The binder covers a patch of strands and neighbouring loops on TrmO, a tRNA (N6-threonylcarbamoyladenosine(37)-N6)-methyltransferase from Nitrososphaerota. Aromatic and aliphatic side chains share this surface with charged ones, and the 65-residue minibinder meets it with two helices and the loop between them. All structures and binding outcomes here are a model's predictions; none comes from an experiment.

Target sequence: MFVKIGEVIHGFSDDYVRENSGRIEGYVRVFDEYAEGLEGIEEYSHLFLLSFLDKISEDKRRILKIKPRRLLRLGYSEEQLPEVGVLSSDSPIRPNPIGLTLVKLINREKTLLHVYGLDLFNKTPIIDIKPFRETYTTSEFKVPNWVMEYDRKQNRL

Starting binder: GLERADELFSRVIALLPVEENDELIAGKPRVLQLRRDGNYEEAAYEAERFIAAAEELLKELEAAQ

Predicted starting complex, target first:
């Protein structure tokens, strides 16, 4: 059971967010009742946002395999789309529609966090914030080829 | 321009509950995005609109203190 602690504010349309995913500058507003939890946050340059994607219907939460349709923009045909497990993807269609977003913290004013790197729609619920630390990094890792091809086009932070 | 908008934003946030200012808060990302896209003339226009709105709000807030 999760509580909503804040929300995304940037005023852009959903379509704009889809076109500019990971490149949106805006705010995370943390509700006043959780403000004491932000003490010390300005000493970090980067944060993970945990969001709840509340527009995913109950039926879609039962789906466990998907074909990543955004690969169609890379020239894949429908027949070429790999079928993968939702837990092996970042699809919002999953049993618990939790979003994970890495943002750069630009500054803070009261409970308003000015951030860059959002991939979330305006007003998306935020359920948690965790600071980025070196323990989350590794220099050696492998991903499926379809992930590598897609990430090359994205220019993530 | 943008430097003035930043100053006014900070002054508004210092005086108002953030929860009551969603529309003003959303206005600043619009200016910043236009600049990132290279739309400098439109960004300047939106910055002036933001400045005017923020100045009006500050007059109300400072008068109420």
């Amino acid at each position: 059971m999760f509580v909503k602690i804040g929300e995304v504010i940037h005023g852009f349309s959903d379509d704009y967010v889809r076109e500019n995913s990971g490149r949106i500058e805006g705010y995370v507003r943390v509700f006043d009742e959780y403000a004491e939890g932000l003490e010390g946050i300005e000493e970090y340059s980067h944060l993970f946002l945990l969001s709840f994607l509340d527009k995913i219907s109950e039926d879609k939460r039962r789906i466990l395999k998907i074909k990543p349709r955004r690969l169609l923009r890379l020239g894949y045909s429908e027949e070429q789309l790999p079928e993968v497990g939702v837990l092996s993807s970042d699809s919002p269609i999953r049993p618990n529609p939790i979003g994970l977003t890495l943002v750069k913290l630009i500054n803070r004013e009261k409970t308003l966090l000015h951030v860059y790197g959002l991939d979330l729609f305006n007003k998306t619920p935020i359920i948690d914030i965790k600071p980025f630390r070196e323990t989350y990094t590794t220099s050696e890792f492998k991903v499926p080829n379809w992930v590598m091809e897609y990430d090359r086009k994205q220019n993530r932070l | 321009g943008l430097e003035r908008a930043d100053e006014l934003f900070s002054r508004v946030i210092a005086l108002l509950p953030v929860e009551e200012n969603d529309e003003l808060i959303a206005g600043k990302p619009r200016v910043l995005q236009l600049r990132r896209d290279g739309n400098y003339e439109e960004a300047a226009y939106e910055a002036e609109r933001f400045i005017a709105a923020a100045e009006e709000l500050l007059k109300e807030l400072e008068a109420a203190q």

Each variant makes substitutions in the running best, which at first is the starting binder.

## Variant 1

Q: What does S10E+A26W do?

A: It is predicted to impair binding. Binder Ser10, in helix 1, hydrogen-bonds to target Glu109, and binder Ala26, in helix 2, grazes target Ile9, His10 and Gly11. The model cannot place the variant reliably, so charge repulsion and crowding are only possible explanations.

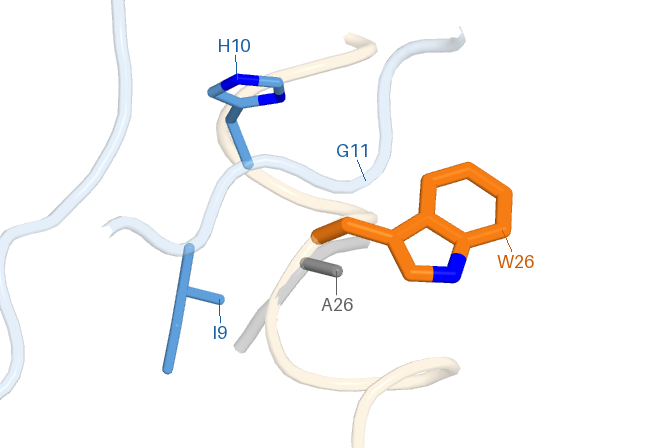
A26W beside target Ile9, His10 and Gly11, with the old side chain gray, the new one orange and target residues blue. The close-ups each come from a single predicted structure, whose polar contacts are dashed; some don't hold up in repeat predictions, and the text doesn't count them.

## Variant 2

Q: How does F9L+P29E fare?

A: It scores below the start. Binder Phe9 rests on target Tyr27, Glu109 and Leu112, and binder Pro29 on target His10, Phe12, Gly26 and Tyr27. A charge among those rings may be costly, though the new contacts are uncertain.

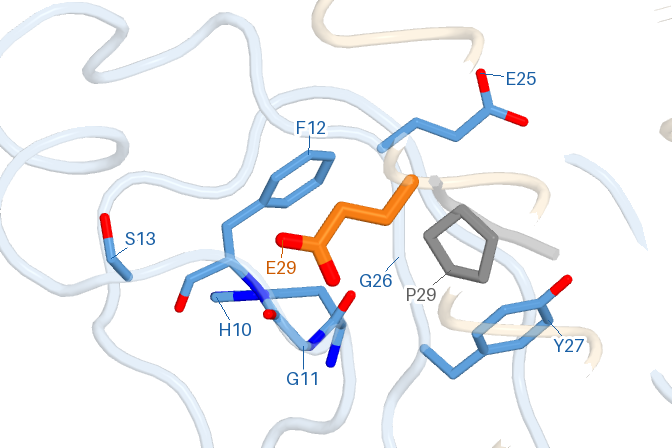
P29E with target His10, Phe12, Gly26 and Tyr27.

## Variant 3

Q: What about L16F+R36H?

A: The pair is expected to hurt. Binder Leu16 makes a backbone hydrogen bond to target Lys110, while binder Arg36 forms a salt bridge with target Glu25 and lies against target Tyr116. Shorter, mostly neutral histidine probably cannot replace that bridge, but no dependable structure emerges.

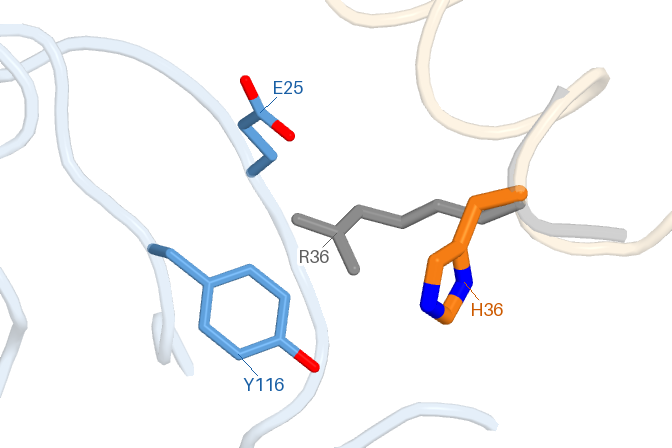
R36H with target Glu25 and Tyr116.

## Variant 4

Q: Does V18I+A26H help or hurt?

A: It is less likely to bind, by the model. Val18, in the binder's loop, contacts target Arg29 and Leu112. Both substitutions add bulk near the target, but the variant's position is too uncertain to reveal a cause.

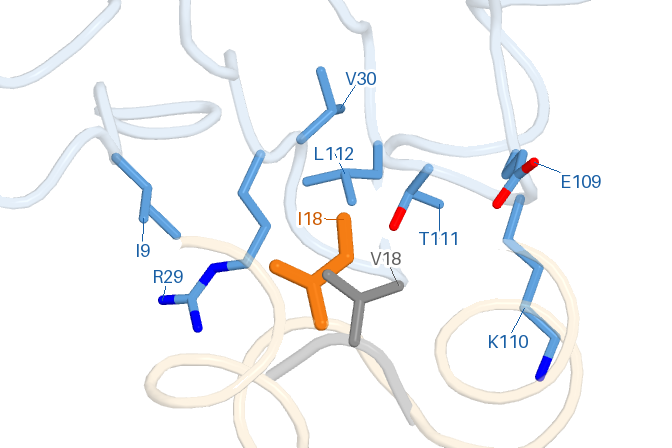
V18I laid onto the earlier design's pose, near target Arg29 and Leu112.

## Variant 5

Q: What comes of I13W+A14K+D22Y?

A: Weaker binding is predicted. Binder Ile13 nestles against target Glu109, Lys110 and Leu112, and binder Ala14 makes a backbone hydrogen bond to that lysine. Binder Asp22 forms salt bridges with target Arg29 and Lys123. Losing its charge may matter, though the new arrangement is unresolved.

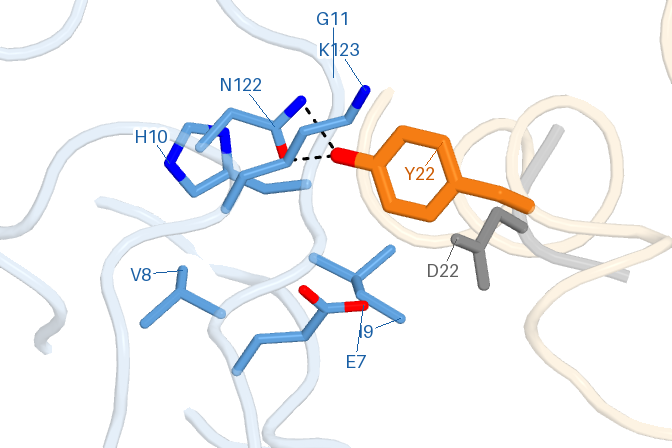
D22Y near target Glu7, Ile9 and Lys123.

## Variant 6

Q: How does I13L+R30Y compare?

A: It scores below the start. Leucine rearranges the branching of binder Ile13 beside target Leu112, and tyrosine replaces an arginine that only skims target Phe12. With no trustworthy placement for the variant, the contacts leave this unexplained.

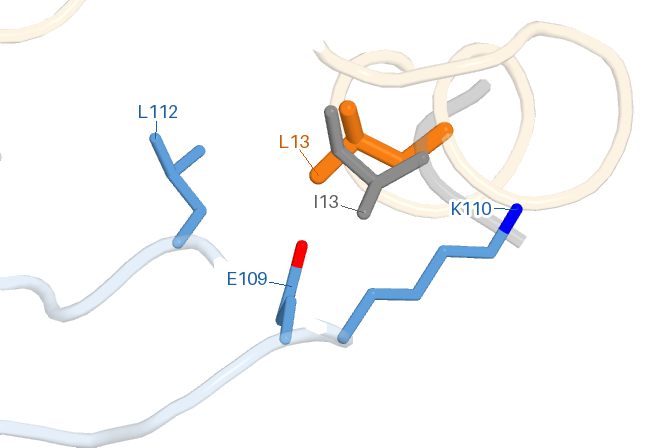
I13L with target Glu109, Lys110 and Leu112.

## Variant 7

Q: What does L16N+E19Q+L32Q do?

A: It is predicted to impair binding. Binder Glu19 contacts target Arg29 but sits near the like charge of target Asp32. Any relief from neutralizing it may be outweighed by replacing the binder leucines beside target Lys110 and Glu25. The model settles on no reliable complex.

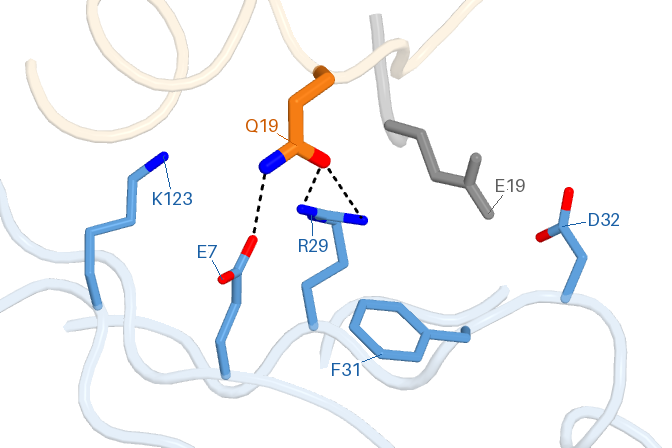
E19Q near target Arg29 and Asp32.

## Variant 8

Q: How does N21T+P29Q+L32S fare?

A: It is predicted to improve binding and becomes the running best. Binder Thr21 hydrogen-bonds to target Arg29, where asparagine has no steady partner. Binder Gln29 stays against target His10 and Phe12, trading proline's contacts with target Gly26 and Tyr27 for a hydrogen bond to the target's Glu25 backbone.

Binder Ser32 gives up leucine's contact with target Glu25, and helix 1 loses some packing. The new hydrogen bonds plausibly outweigh these losses, but no substitution can be credited alone.

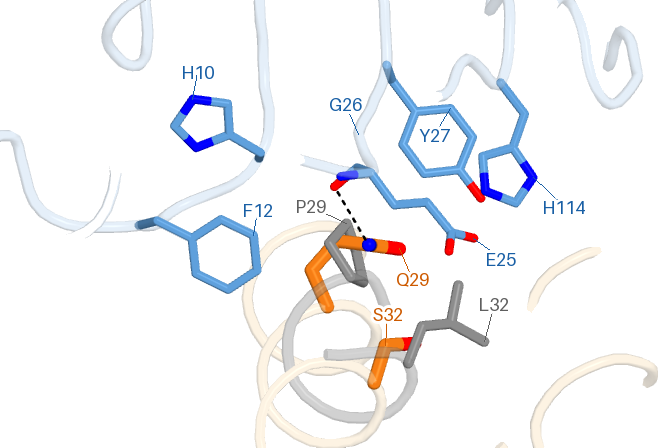
P29Q+L32S with target His10, Phe12, Glu25 and Tyr27.

## Variant 9

Q: What about D6K+Q29V?

A: It scores far above the running best, and both substitutions carry forward. Binder Val29 loses glutamine's hydrogen bond but fits against target His10, Phe12, Glu25 and Tyr27, a ring-rich site that seems to suit a compact hydrophobic group. Binder Ser32 gains a hydrogen bond to target Glu25, and helix 1 recovers some packing. Binder position 6 makes no steady contact before or after, although its charge reversal could contribute.

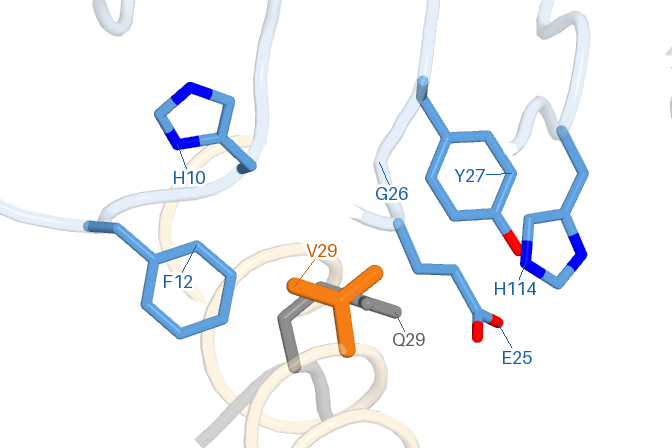
Q29V with target His10, Phe12, Glu25 and Tyr27.

## Variant 10

Q: Does D22Q+A26N help or hurt?

A: It is expected to hurt badly. Neutral Gln22 loses the binder's salt bridges to target Arg29 and Lys123, and hydrogen bonds from binder Val18 and Thr21 to that arginine also vanish. Binder Asn26 remains as peripheral as alanine. The aspartate may therefore organize a wider polar network.

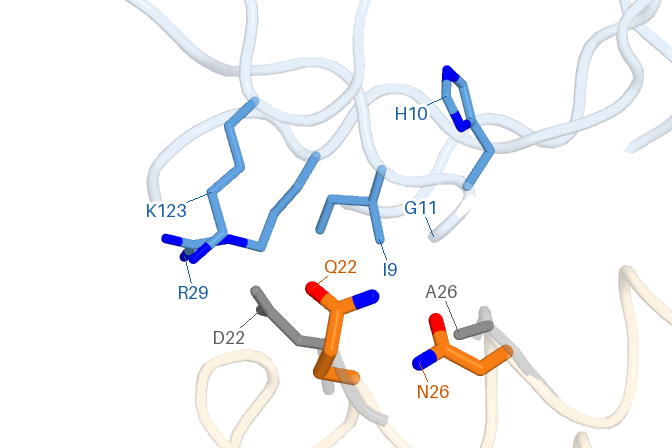
D22Q+A26N with target His10, Gly11, Arg29 and Lys123.

## Variant 11

Q: What comes of V18Q+K28Y?

A: It is predicted to bind more tightly and becomes the running best. Binder Gln18 keeps valine's contacts with target Arg29 and extends to target Phe31 and Asp32. It hydrogen-bonds to the target's Val30 and Asp32 backbone, and to target Asp32 and Thr111. An amide both donates and accepts hydrogen bonds, which likely suits this polar corner.

Binder Tyr28 replaces lysine's hydrogen bond to target Tyr27 with packing between aromatic residues. Together the substitutions apparently outweigh helix 1 contacts lost at target Glu109 and Lys110.

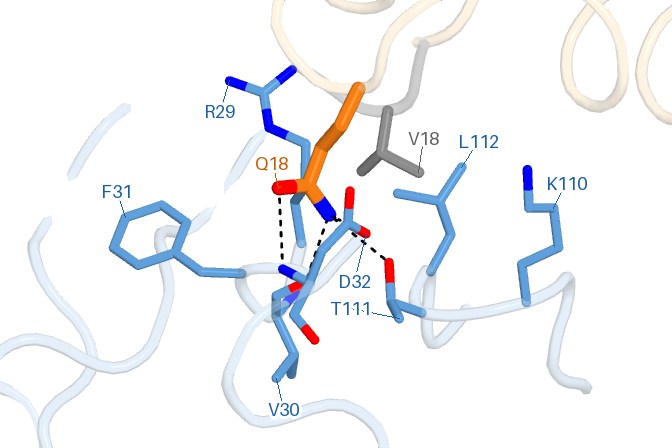
V18Q with target Arg29, Val30, Phe31, Asp32 and Thr111.

## Variant 12

Q: How does Q18H+Y28A+V29I compare?

A: It scores far below the running best. Binder His18 still reaches target Asp32 and Thr111 but loses most of glutamine's hydrogen bonds, and binder Ala28 lets go of target Tyr27. Binder Ile29 keeps valine's partners and adds target Glu25. The lost contacts are likely contributors, though isoleucine's bulk may also count.

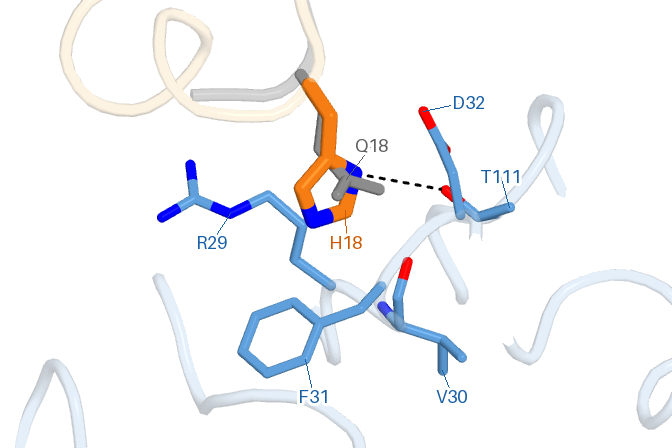
Q18H with target Arg29, Asp32 and Thr111.

## Variant 13

Q: What does D22E+V29I do?

A: Much weaker binding is predicted. Binder Glu22 keeps the salt bridge to target Lys123 and reaches target Ile9 and Asn122, but loses target Arg29. Binder Ile29 again adds target Glu25, while binder Tyr28 parts from target Tyr27. Each side chain grows by just one carbon, suggesting that size is critical at one or both sites.

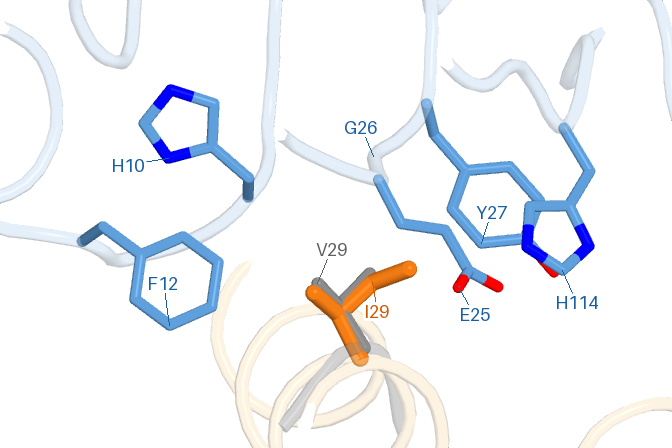
V29I with target His10, Phe12, Glu25 and Tyr27.

## Variant 14

Q: How does K6F+T21D+V29N fare?

A: By the model, it is far less likely to bind. In the running best, binder Lys6 now forms a salt bridge with target Glu109; this goes, as does binder Ser10's hydrogen bond there. Binder Asn29 bonds to the backbone of target His10 and Glu25 but leaves target Phe12 and Gly26. A salt bridge from binder Asp21 to target Arg29, replacing threonine's hydrogen bond, apparently cannot compensate.

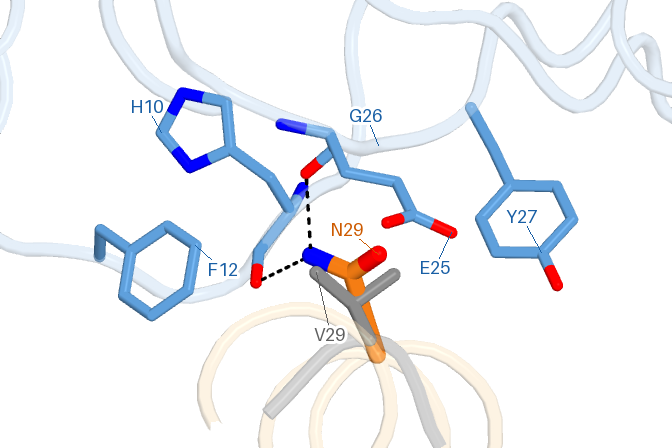
V29N with target His10, Phe12, Glu25 and Gly26.

## Variant 15

Q: What about K6Q+R36K?

A: It is predicted to impair binding sharply. Binder Gln6 loses the salt bridge to target Glu109. Binder Lys36 stays against target Tyr116 but no longer pairs with target Glu25, perhaps because it lacks arginine's reach and broad charged tip. A new hydrogen bond from binder Asp37 to target Tyr16 seems insufficient to offset this.

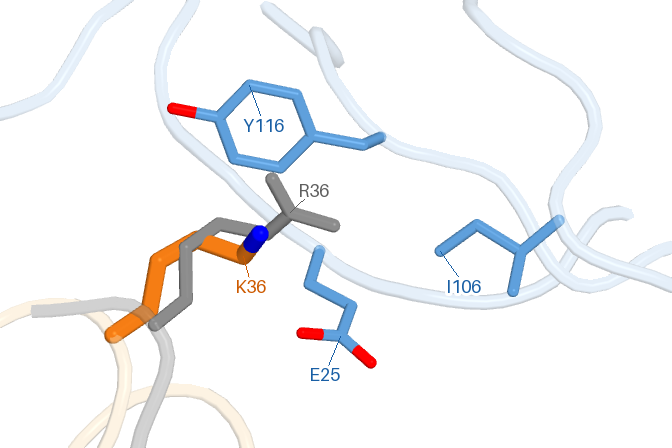
R36K with target Glu25, Ile106 and Tyr116.

## Variant 16

Q: Does K6L+I13F help or hurt?

A: The pair is expected to hurt considerably. Binder Leu6 cannot form lysine's bridge to target Glu109. Binder Phe13 meets target Leu112 as isoleucine does, but binder Gln18 loses hydrogen bonds to the target's Thr111 and Asp32 backbone. The larger ring may nudge the binder's loop.

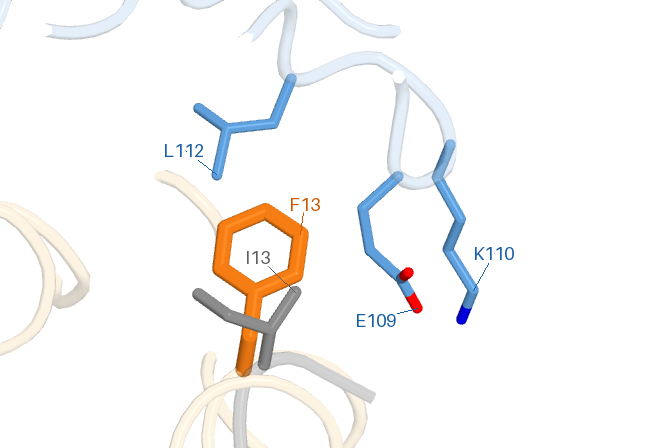
I13F with target Glu109, Lys110 and Leu112.

## Variant 17

Q: What comes of I13Q+Y28F?

A: It scores about level with the running best, which stays in place. Binder Gln13 still contacts target Leu112, now joined by binder Phe9, and binder Phe28 still leans on target Tyr27. This suggests that position 13 tolerates a polar side chain and that the hydroxyl at 28 is dispensable.

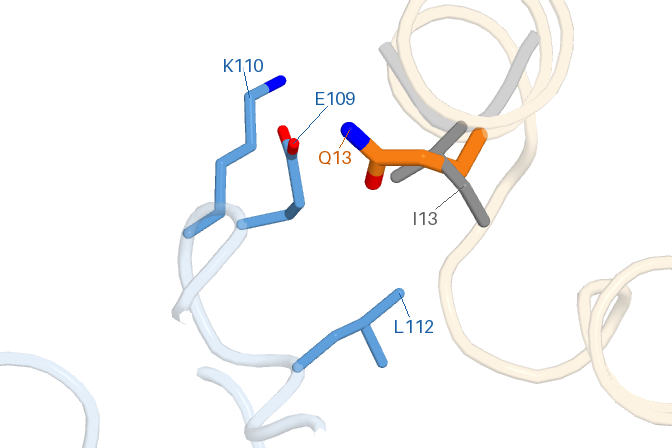
I13Q with target Glu109, Lys110 and Leu112.

## Variant 18

Q: How does A14V+D22G compare?

A: It is predicted to bind far more weakly. Binder Val14 makes fuller contact with target Lys110 than alanine does, but binder Gly22 abandons the bridges to target Arg29 and Lys123. Binder Thr21 also loses its bond to that arginine. The missing charge probably matters, and glycine may loosen helix 2.

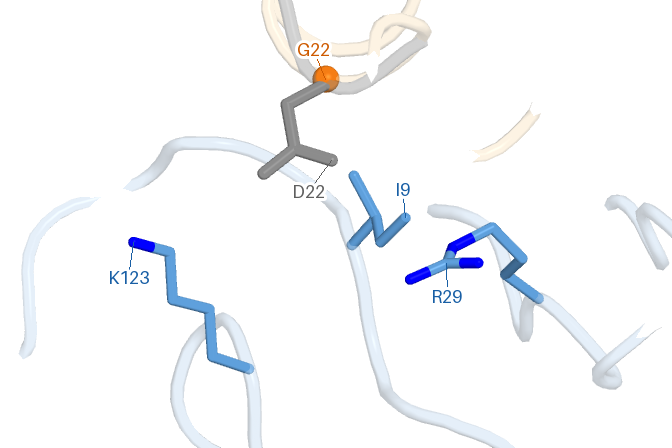
D22G with target Ile9, Arg29 and Lys123.

## Variant 19

Q: What does F9M+A26S do?

A: It scores far below the running best. Binder Met9 retains target Tyr27 and binder Ser26 only brushes the surface, so direct contacts explain little. Elsewhere, binder Ile13 loses target Leu112, and binder Gln18 loses target Phe31 and its bond to the target's Asp32 backbone, hinting at a shifted fit.

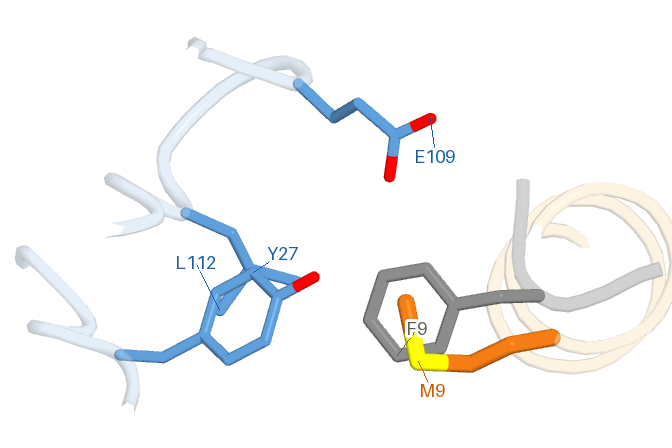
F9M with target Tyr27, Glu109 and Leu112.

## What this target wants

The overall best is variant 11, which carries D6K+V18Q+N21T+K28Y+P29V+L32S relative to the start. It scores far above the starting binder, and its interface is predicted with confidence.

Final binder: GLERAKELFSRVIALLPQEETDELIAGYVRVSQLRRDGNYEEAAYEAERFIAAAEELLKELEAAQ

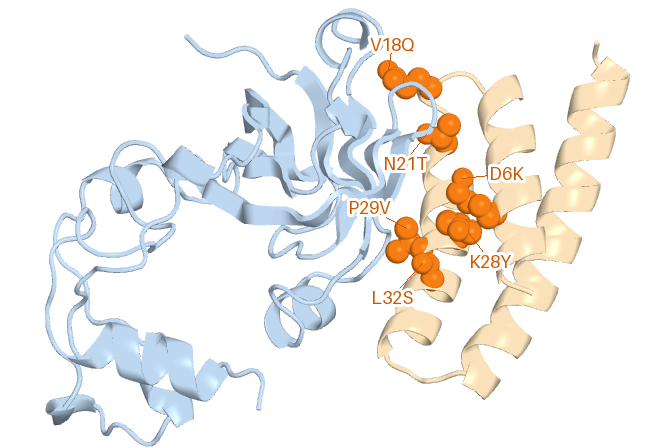
The final complex, with the target pale blue, the binder pale orange and side chains that differ from the start as orange spheres.

Because substitutions always arrive together, preferences at single positions are inferences. The predictions favor a hydrophobic centre around target Tyr27: binder Phe9 and Ile25, an aromatic ring at 28, and a compact valine at 29 that also meets target His10 and Phe12. Binder position 13 covers target Leu112 with isoleucine or glutamine.

Around that centre, they favor closely matched polar partners. Binder Asp22 bridges target Arg29 and Lys123, supported by binder Thr21, while binder Gln18 hydrogen-bonds to target Val30, Asp32 and Thr111. Binder Arg36, Ser32 and Gln33 engage target Glu25, and binder Lys6 and Ser10 engage target Glu109.

The predictions argue against replacing binder Asp22 or Arg36, even with the same charge. They also disfavor variants that enlarge binder Ala26, remove the ring at 9 or the lysine at 6, put an aromatic group at 13, or exchange Val29 for something larger or polar.